# Nanobody mutations against a Methylobacterium lipocalin-like protein

The target is a lipocalin-like domain-containing protein from Methylobacterium: MKRLIMSLAVISVASASFVAPEAAAQPTQDVVGTWALASVIAQQGDARTDVYGASPSGTLVLGSDGRYALIFLRNDLPKLASNNRTTGTPDENRAIASGAIAHFGTYRVDAANKALVFRIEKSTFPNWDGAEQSRSFSLSGDELTYTSPGSAGTATQIVLRRAK

The starting nanobody, numbered sequentially like the target: EVQLQASGGGLVQAGGSLRLSCAASRSLLDFIIMGWYRQAPGKQRELVASINFEDTTNYPDSVKGRFAISRDNAENTVYLQMNSLKPEDTAVYYCNTLDWNFEEFWGQGTQVTVSS

Modelled complex:
């Protein structure tokens, strides 16, 4: 399909709406869907840190309309002893701030660089509001992986699996 | 901006010891991983020690048992204790950190020279 056409009614006949890719879309990969977080790894040579723990929870929804939503959580976030959202101890607040991130906005595929480009509309870390993040990615079957390589070969790798 | 100040290098005889220090301009609680790398002339920079926010340490086989990484959160300082030094340990040593935004920061190098 070279183009999605926004079509008209007269036909009750199936109208296919096409949106031509703006530019270098990834031609062979379909990232649209709901993806469950499998791991977040910071790797430094052979050293490996599970940044969100060994069994993190999360979802990335990549919509066919070019919108996304992301929520990543450590499974071991502390319950607040106060049972009140705004009355955490400093240690509780730090654990939640470092172990939870959510943001949403629009996304596109940059096929020339094999990257997902996120335009963040709003984030739980507000310093990212309005920013773009470009992430090299690979898609293999039901596994989506994207990375942010470090300067000495250190990489942060996010692995997601298509939700069933 | 994060600043990392590495110090403690110098000339030492084989079999000797040195302790490197890396003073951070921010709380060490801001970092997921803190580490030490080295680079000898004509070689790639290589990891020699790391410590993560849960105090898990890691060392390559070439230094395991001789080098020890530690941190002092009150002083915002990461240390590398280097024992049983060999001429092969001669290199420029760099500290680095990875923060919770996945940004890397590097210190200046400090020269370690091990004479035979």
């Amino acid at each position: 399909m070279k183009r999605l056409i926004m079509s008209l009614a007269v036909i009750s006949v199936a109208s296919a709406s096409f949106v031509a890719p703006e530019a270098a879309a990834q031609p062979t990969q379909d990232v649209v869907g709901t993806w469950a977080l499998a791991s977040v790894i910071a790797q430094q040579g052979d050293a490996r840190t599970d940044v969100y723990g060994a069994s993190p929870s999360g979802t990335l929804v990549l919509g066919s309309d070019g919108r996304y939503a992301l929520i990543f959580l450590r499974n071991d976030l502390p319950k607040l002893a106060s049972n009140n959202r705004t009355t955490g101890t400093p240690d509780e607040n730090r654990a939640i701030a470092s172990g939870a991130i959510a943001h949403f906005g629009t996304y596109r595929v940059d096929a020339a660089n094999k990257a997902l480009v996120f335009r963040i509309e709003k984030s739980t870390f507000p310093n990212w509001d309005g920013a773009e993040q470009s992430r090299s990615f690979s898609l293999s079957g039901d596994e989506l992986t994207y990375t942010s390589p470090g300067s000495a070969g250190t990489a942060t790798q996010i692995v997601l699996r298509r939700a069933k | 901006e994060v600043q990392l100040q590495a110090s403690g290098g110098g000339l030492v005889q084989a079999g000797g010891s040195l302790r490197l220090s890396c003073a951070a301009s921010r709380s060490l609680l801001d970092f997921i991983i803190m580490g030490w790398y080295r680079q000898a002339p004509g070689k790639q920079r290589e990891l020699v020690a790391s410590i993560n926010f849960e105090d898990t340490t890691n060392y390559p086989d070439s230094v395991k048992g001789r080098f020890a990484i530690s941190r002092d959160n009150a002083e915002n300082t990461v240390y590398l204790q280097m024992n049983s030094l060999k001429p092969e340990d001669t290199a420029v040593y760099y500290c680095n950190t990875l923060d919770w935004n996945f940004e890397e920061f590097w210190g200046q190098g400090t020269q370690v020279t091990v004479s035979s």

Every structure and effect here comes from computational prediction of the binding interface, with nothing measured.

## CDR1 and CDR2

The first candidate is N58Y in CDR2, where the asparagine rests against target A47. Honestly, the N58Y mutant looks like an improvement in predicted binding, and it becomes the parent. The tyrosine reaches both D46 and A47, probably covering more of that target loop with its broad ring. Binder E54 loses its salt bridge to target R74 along the way.

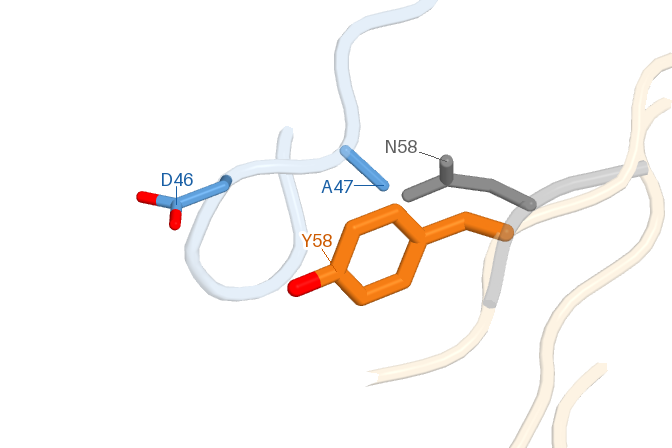
N58Y beside target D46 and A47, with the old side chain gray, the new one orange and target residues blue. Each close-up shows one of several predicted models, with close polar atoms joined by dashes; the description keeps to bonds found in a majority of the models.

D30Y changes a CDR1 aspartate that only grazes target R94. With D30Y introduced, predicted affinity falls. The tyrosine finds no stable partner, so it may trade a weak attraction to the arginine for nothing. The E54 salt bridge returns without rescuing it.

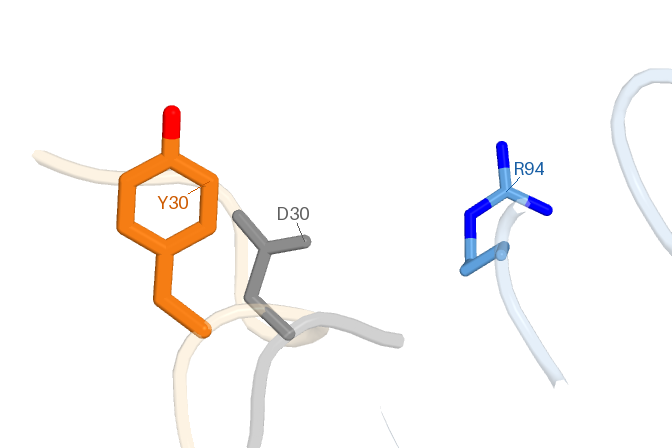
D30Y near target R94.

Y58R replaces the ring lying against target D46 and A47. Under Y58R, modelled affinity goes down sharply. Arginine keeps only the A47 contact and forms no salt bridge with D46, which suggests that ring surface matters more here than opposite charge.

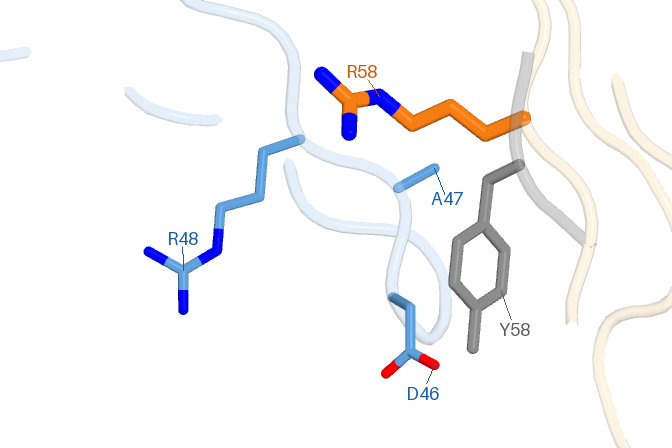
Y58R with target D46, A47 and R48.

I32F enlarges a CDR1 residue that touches target V51. I'd call I32F a big loser for predicted binding. The phenylalanine keeps V51 and reaches target A42, but binder I33 loses its own contact with A42. The ring may be crowding its neighbor.

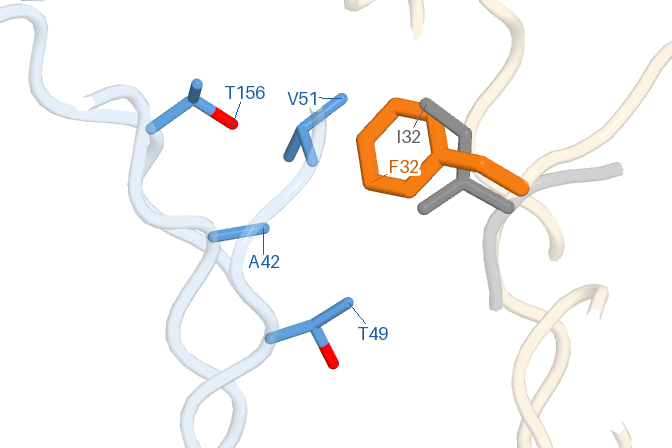
I32F among target A42, T49, V51 and T156.

## CDR3 and the surface around target V51

L98H/W100S changes two CDR3 residues: L98 brushes target A42, T154 and T156, while W100 lies against target V51 and S98. The double mutant looks like a major step backward in the prediction. It has no reliable docked structure to inspect. Losing tryptophan's large nonpolar face is a plausible cause, but the histidine could also be responsible.

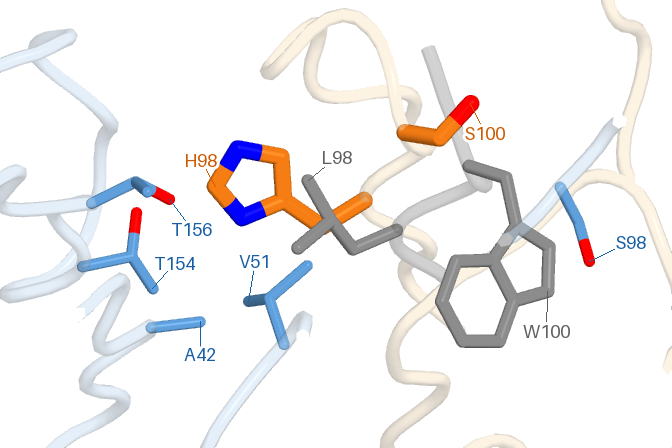
L98H/W100S with target A42, V51, S98, T154 and T156.

N52Q lengthens a CDR2 asparagine that both touches and hydrogen-bonds to target T49. With N52Q in place, computed affinity drops. Glutamine still touches T49, but the hydrogen bond is gone, and binder F53 and Y58 lose target T49 and D46, respectively. The extra methylene likely puts the amide out of position.

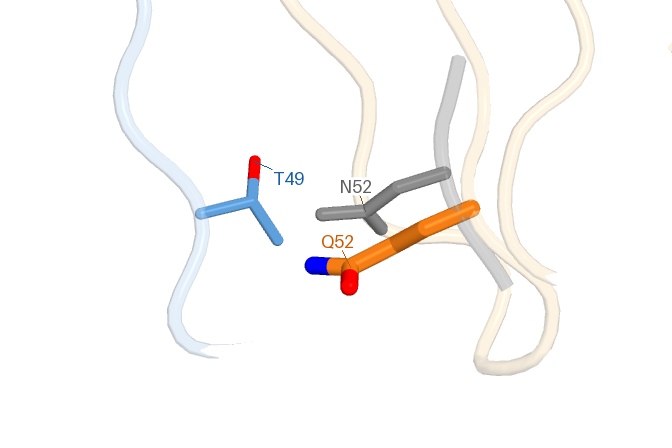
N52Q next to target T49.

F53E swaps out the neighboring CDR2 phenylalanine, which also leans on target T49. Under F53E, expected affinity goes down a long way. Glutamate stays against T49, but the binder shifts, breaking the hydrogen bonds from binder N52 to T49 and binder Y37 to target Q44. A charged group seems a poor substitute for the ring in holding this arrangement.

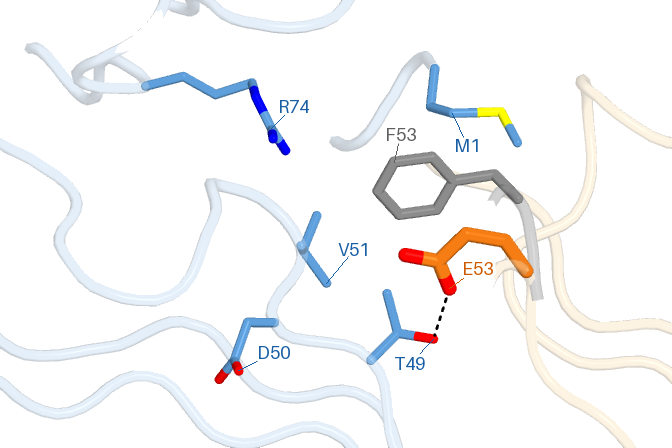
F53E with target M1, T49, D50, V51 and R74.

L29F/L98R pairs a change at CDR1 L29, which contacts target R94, with one at the loosely engaged L98. I'd call the pair neutral for predicted binding, so the parent stays. F29 keeps R94, R98 hydrogen-bonds to target T154, and binder N101 gains hydrogen bonds to target Q133 and R135. Losses may cancel those gains, including the Y37 bond to Q44 and binder F102's contact with target V51.

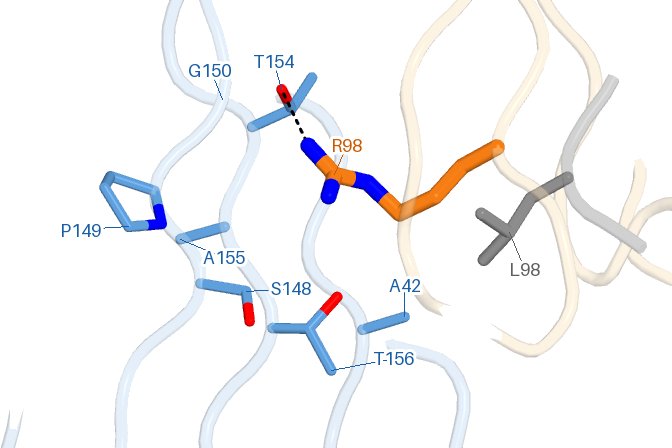
L98R with target A42, S148, P149, G150, T154, A155 and T156.

N52H/Y58K replaces both the asparagine bonded to target T49 and the tyrosine covering target D46 and A47. Honestly, this mutant looks like a big step backward for modelled affinity. Histidine touches T49 without bonding to it, and lysine trades the loop contacts for a hydrogen bond to the backbone of target R48. Both losses echo the single mutants at these positions, though I can't divide the blame.

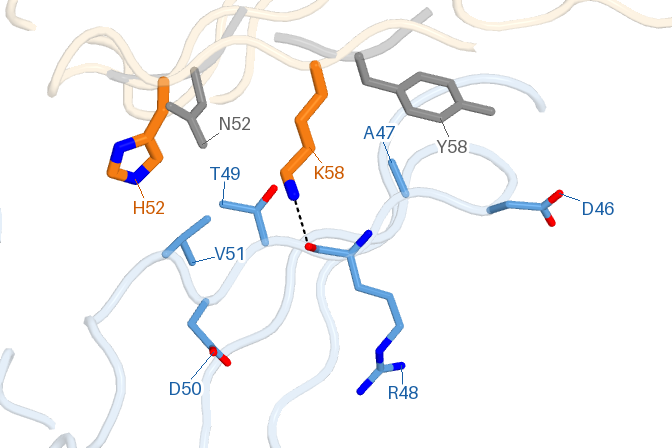
N52H/Y58K along target D46, A47, R48, T49, D50 and V51.

D30K/I32L alters the CDR1 residues that skim target R94 and contact target V51, respectively. With these introduced, predicted affinity falls. Leucine keeps V51, lysine has no lasting partner, and binder L29 loses R94. A positive charge near that arginine could be unwelcome, but so could the altered branching at position 32.

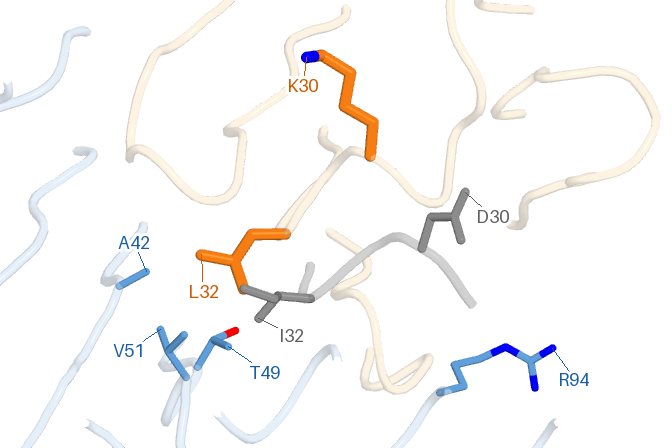
D30K/I32L with target A42, T49, V51 and R94.

## The target strands around Q44 and T154

L98Q/N101G changes the leucine that skims target A42, T154 and T156, plus the CDR3 asparagine against target F125 and W128. Under L98Q/N101G, computed affinity goes up, and this is the new parent. Q98 hydrogen-bonds to T156, the G101 backbone bonds to target R135, and binder S50 picks up a bond to target Q44. An amide plausibly suits the threonine-rich strand, while glycine may let the loop settle closer. Neither mutation is tested alone.

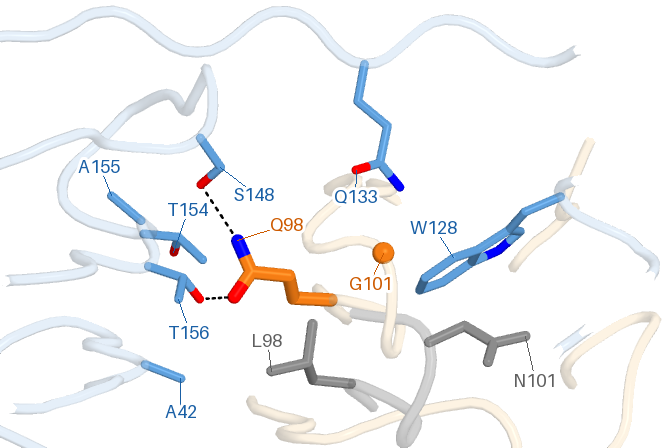
L98Q/N101G with target A42, W128, Q133, S148, T154, A155 and T156.

I33V/N96D trims CDR1 I33, now touching target Q44, and puts a charge on CDR3 N96, which hydrogen-bonds to target Q44 and T154. I'd call the pair a winner for predicted binding, and it is carried forward. V33 contacts target A42, Q44 and T49. D96 keeps bonds to Q44 (through its own backbone) and T154, and adds bonds to the target backbone at G153 and T154. Framework R45 and Y94 also engage the target's S151 and A152. Aspartate is a good acceptor for backbone NH groups, though the smaller valine could equally be helping the fit.

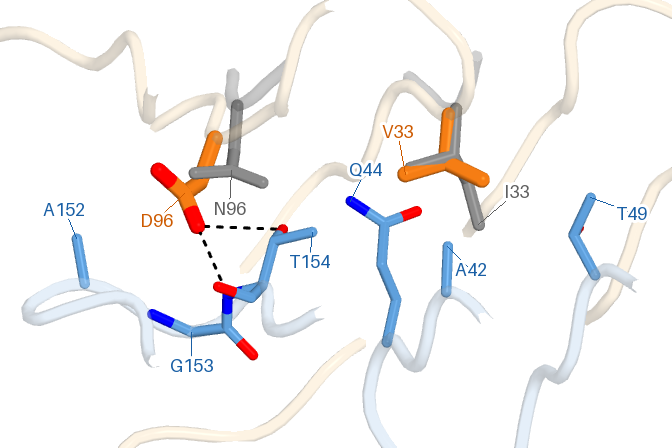
I33V/N96D with target A42, Q44, T49, A152, G153 and T154.

V33Y/W100Y replaces that valine, nestled among target A42, Q44 and T49, and the tryptophan on target V51 and S98. The mutant looks like a large step backward in predicted affinity. Y100 keeps the tryptophan's partners, whereas Y33 loses T49 and binder Y37 lets go of target G153. I suspect excess bulk at position 33, but the smaller ring at 100 may cost something too.

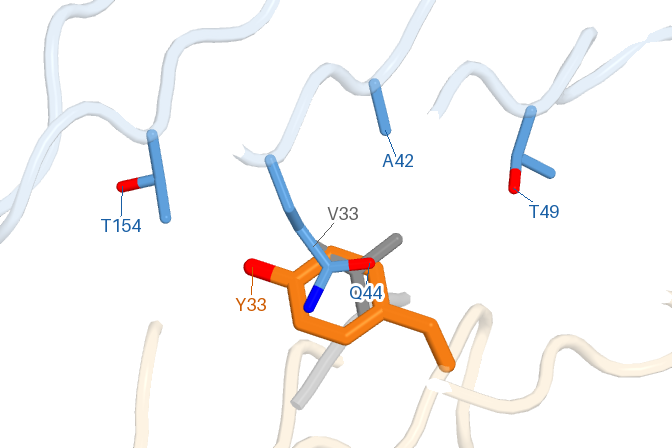
V33Y with target A42, Q44, T49 and T154.

## The target loops and T49

E104I removes a CDR3 glutamate that hydrogen-bonds to the target backbone from S151 to G153 and to the S151 side chain. With E104I introduced, modelled affinity declines. Isoleucine merely touches target T154. It cannot accept hydrogen bonds through its side chain, which likely leaves this loop less well held.

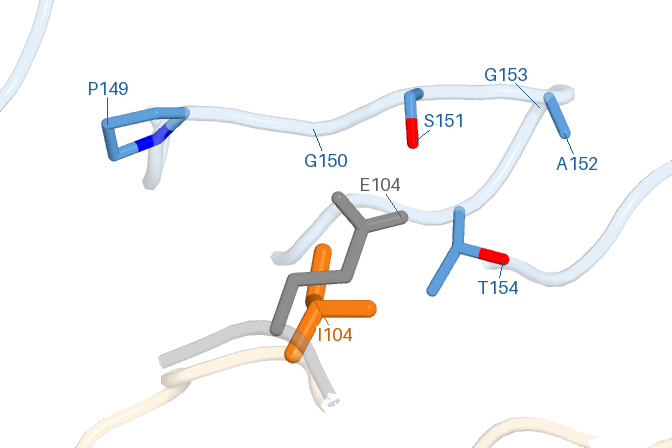
E104I with target P149, G150, S151, A152, G153 and T154.

Y58L/W100S takes away the rings on target D46 and A47 and on target V51 and S98. Under this pair, expected affinity goes down steeply, and no dependable binding pose emerges. Both candidates containing W100S end up this way, which points toward the tryptophan, although each carries a second mutation.

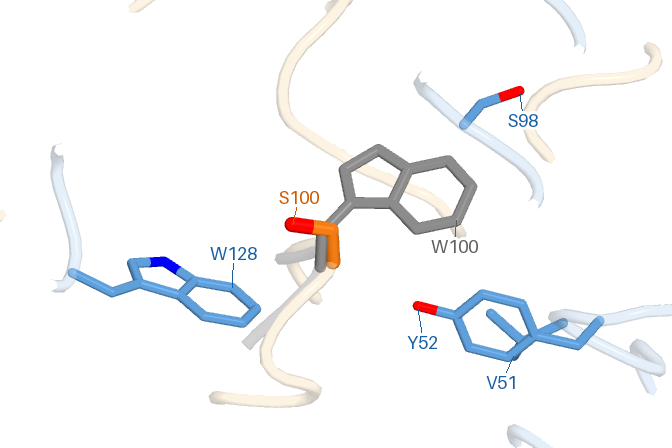
W100S, laid onto the parent's pose, with target V51, Y52, S98 and W128.

N52R puts a long, charged side chain where asparagine hydrogen-bonds to target T49. I'd call N52R a heavy loser for predicted binding. The model cannot place the binder with confidence, so contacts offer no explanation. Taken with the glutamine and histidine candidates, it suggests a site that needs a short polar group.

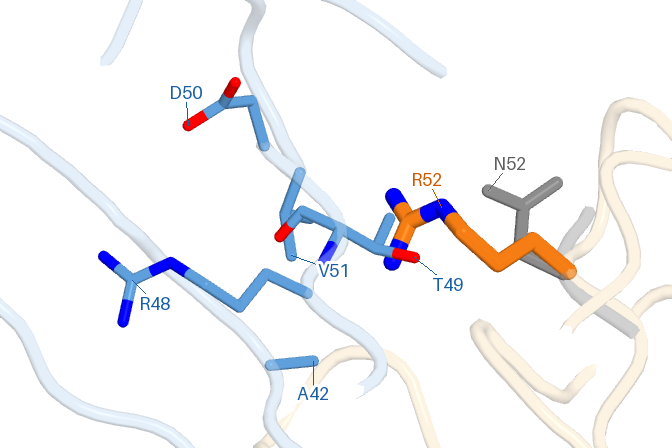
N52R, laid onto the parent's pose, with target A42, R48, T49, D50 and V51.

## What the target wants

The best design overall is I33V/N58Y/N96D/L98Q/N101G, with a confidently modelled interface and predicted binding far better than the start: EVQLQASGGGLVQAGGSLRLSCAASRSLLDFIVMGWYRQAPGKQRELVASINFEDTTYYPDSVKGRFAISRDNAENTVYLQMNSLKPEDTAVYYCDTQDWGFEEFWGQGTQVTVSS

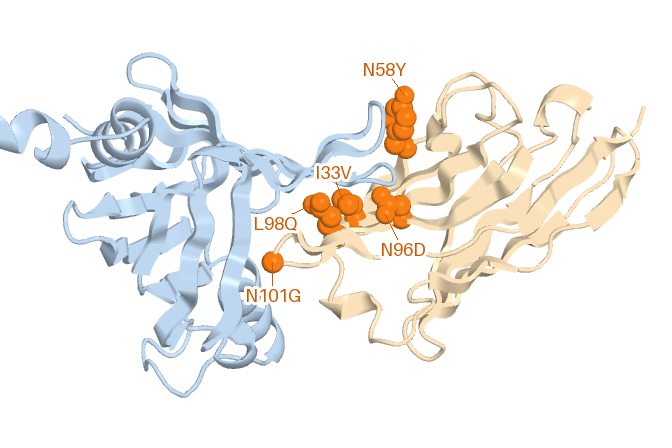
The whole final complex, with the target pale blue, the binder pale orange and side chains that differ from the start as orange spheres.

The predictions favor hydrogen bonding along the target's S151 to T156 stretch, much of it to backbone. Binder D96 and E104 supply carboxylates and Q98 an amide, with support from framework Y37, R45 and Y94. Binder G101 bonds to target R135 through its backbone. The evidence for D96, Q98, G101 and V33 comes from paired mutations.

Around target A42, T49 and V51, the models prefer compact side chains: aliphatic I32 and V33, and the short amide of N52. They favor aromatic rings at binder Y58 for target D46 and A47, at F53 for target T49, and probably at W100 for target V51 and S98.

The predictions argue against extra bulk at binder positions 32, 52 and probably 33, a negative charge at 53, a positive charge at 58, and a nonpolar residue at 104. Neither replacement of D30 appears in an improved candidate. The salt bridge from binder E54 to target R74 looks dispensable, since it returns in several candidates and none beats its parent.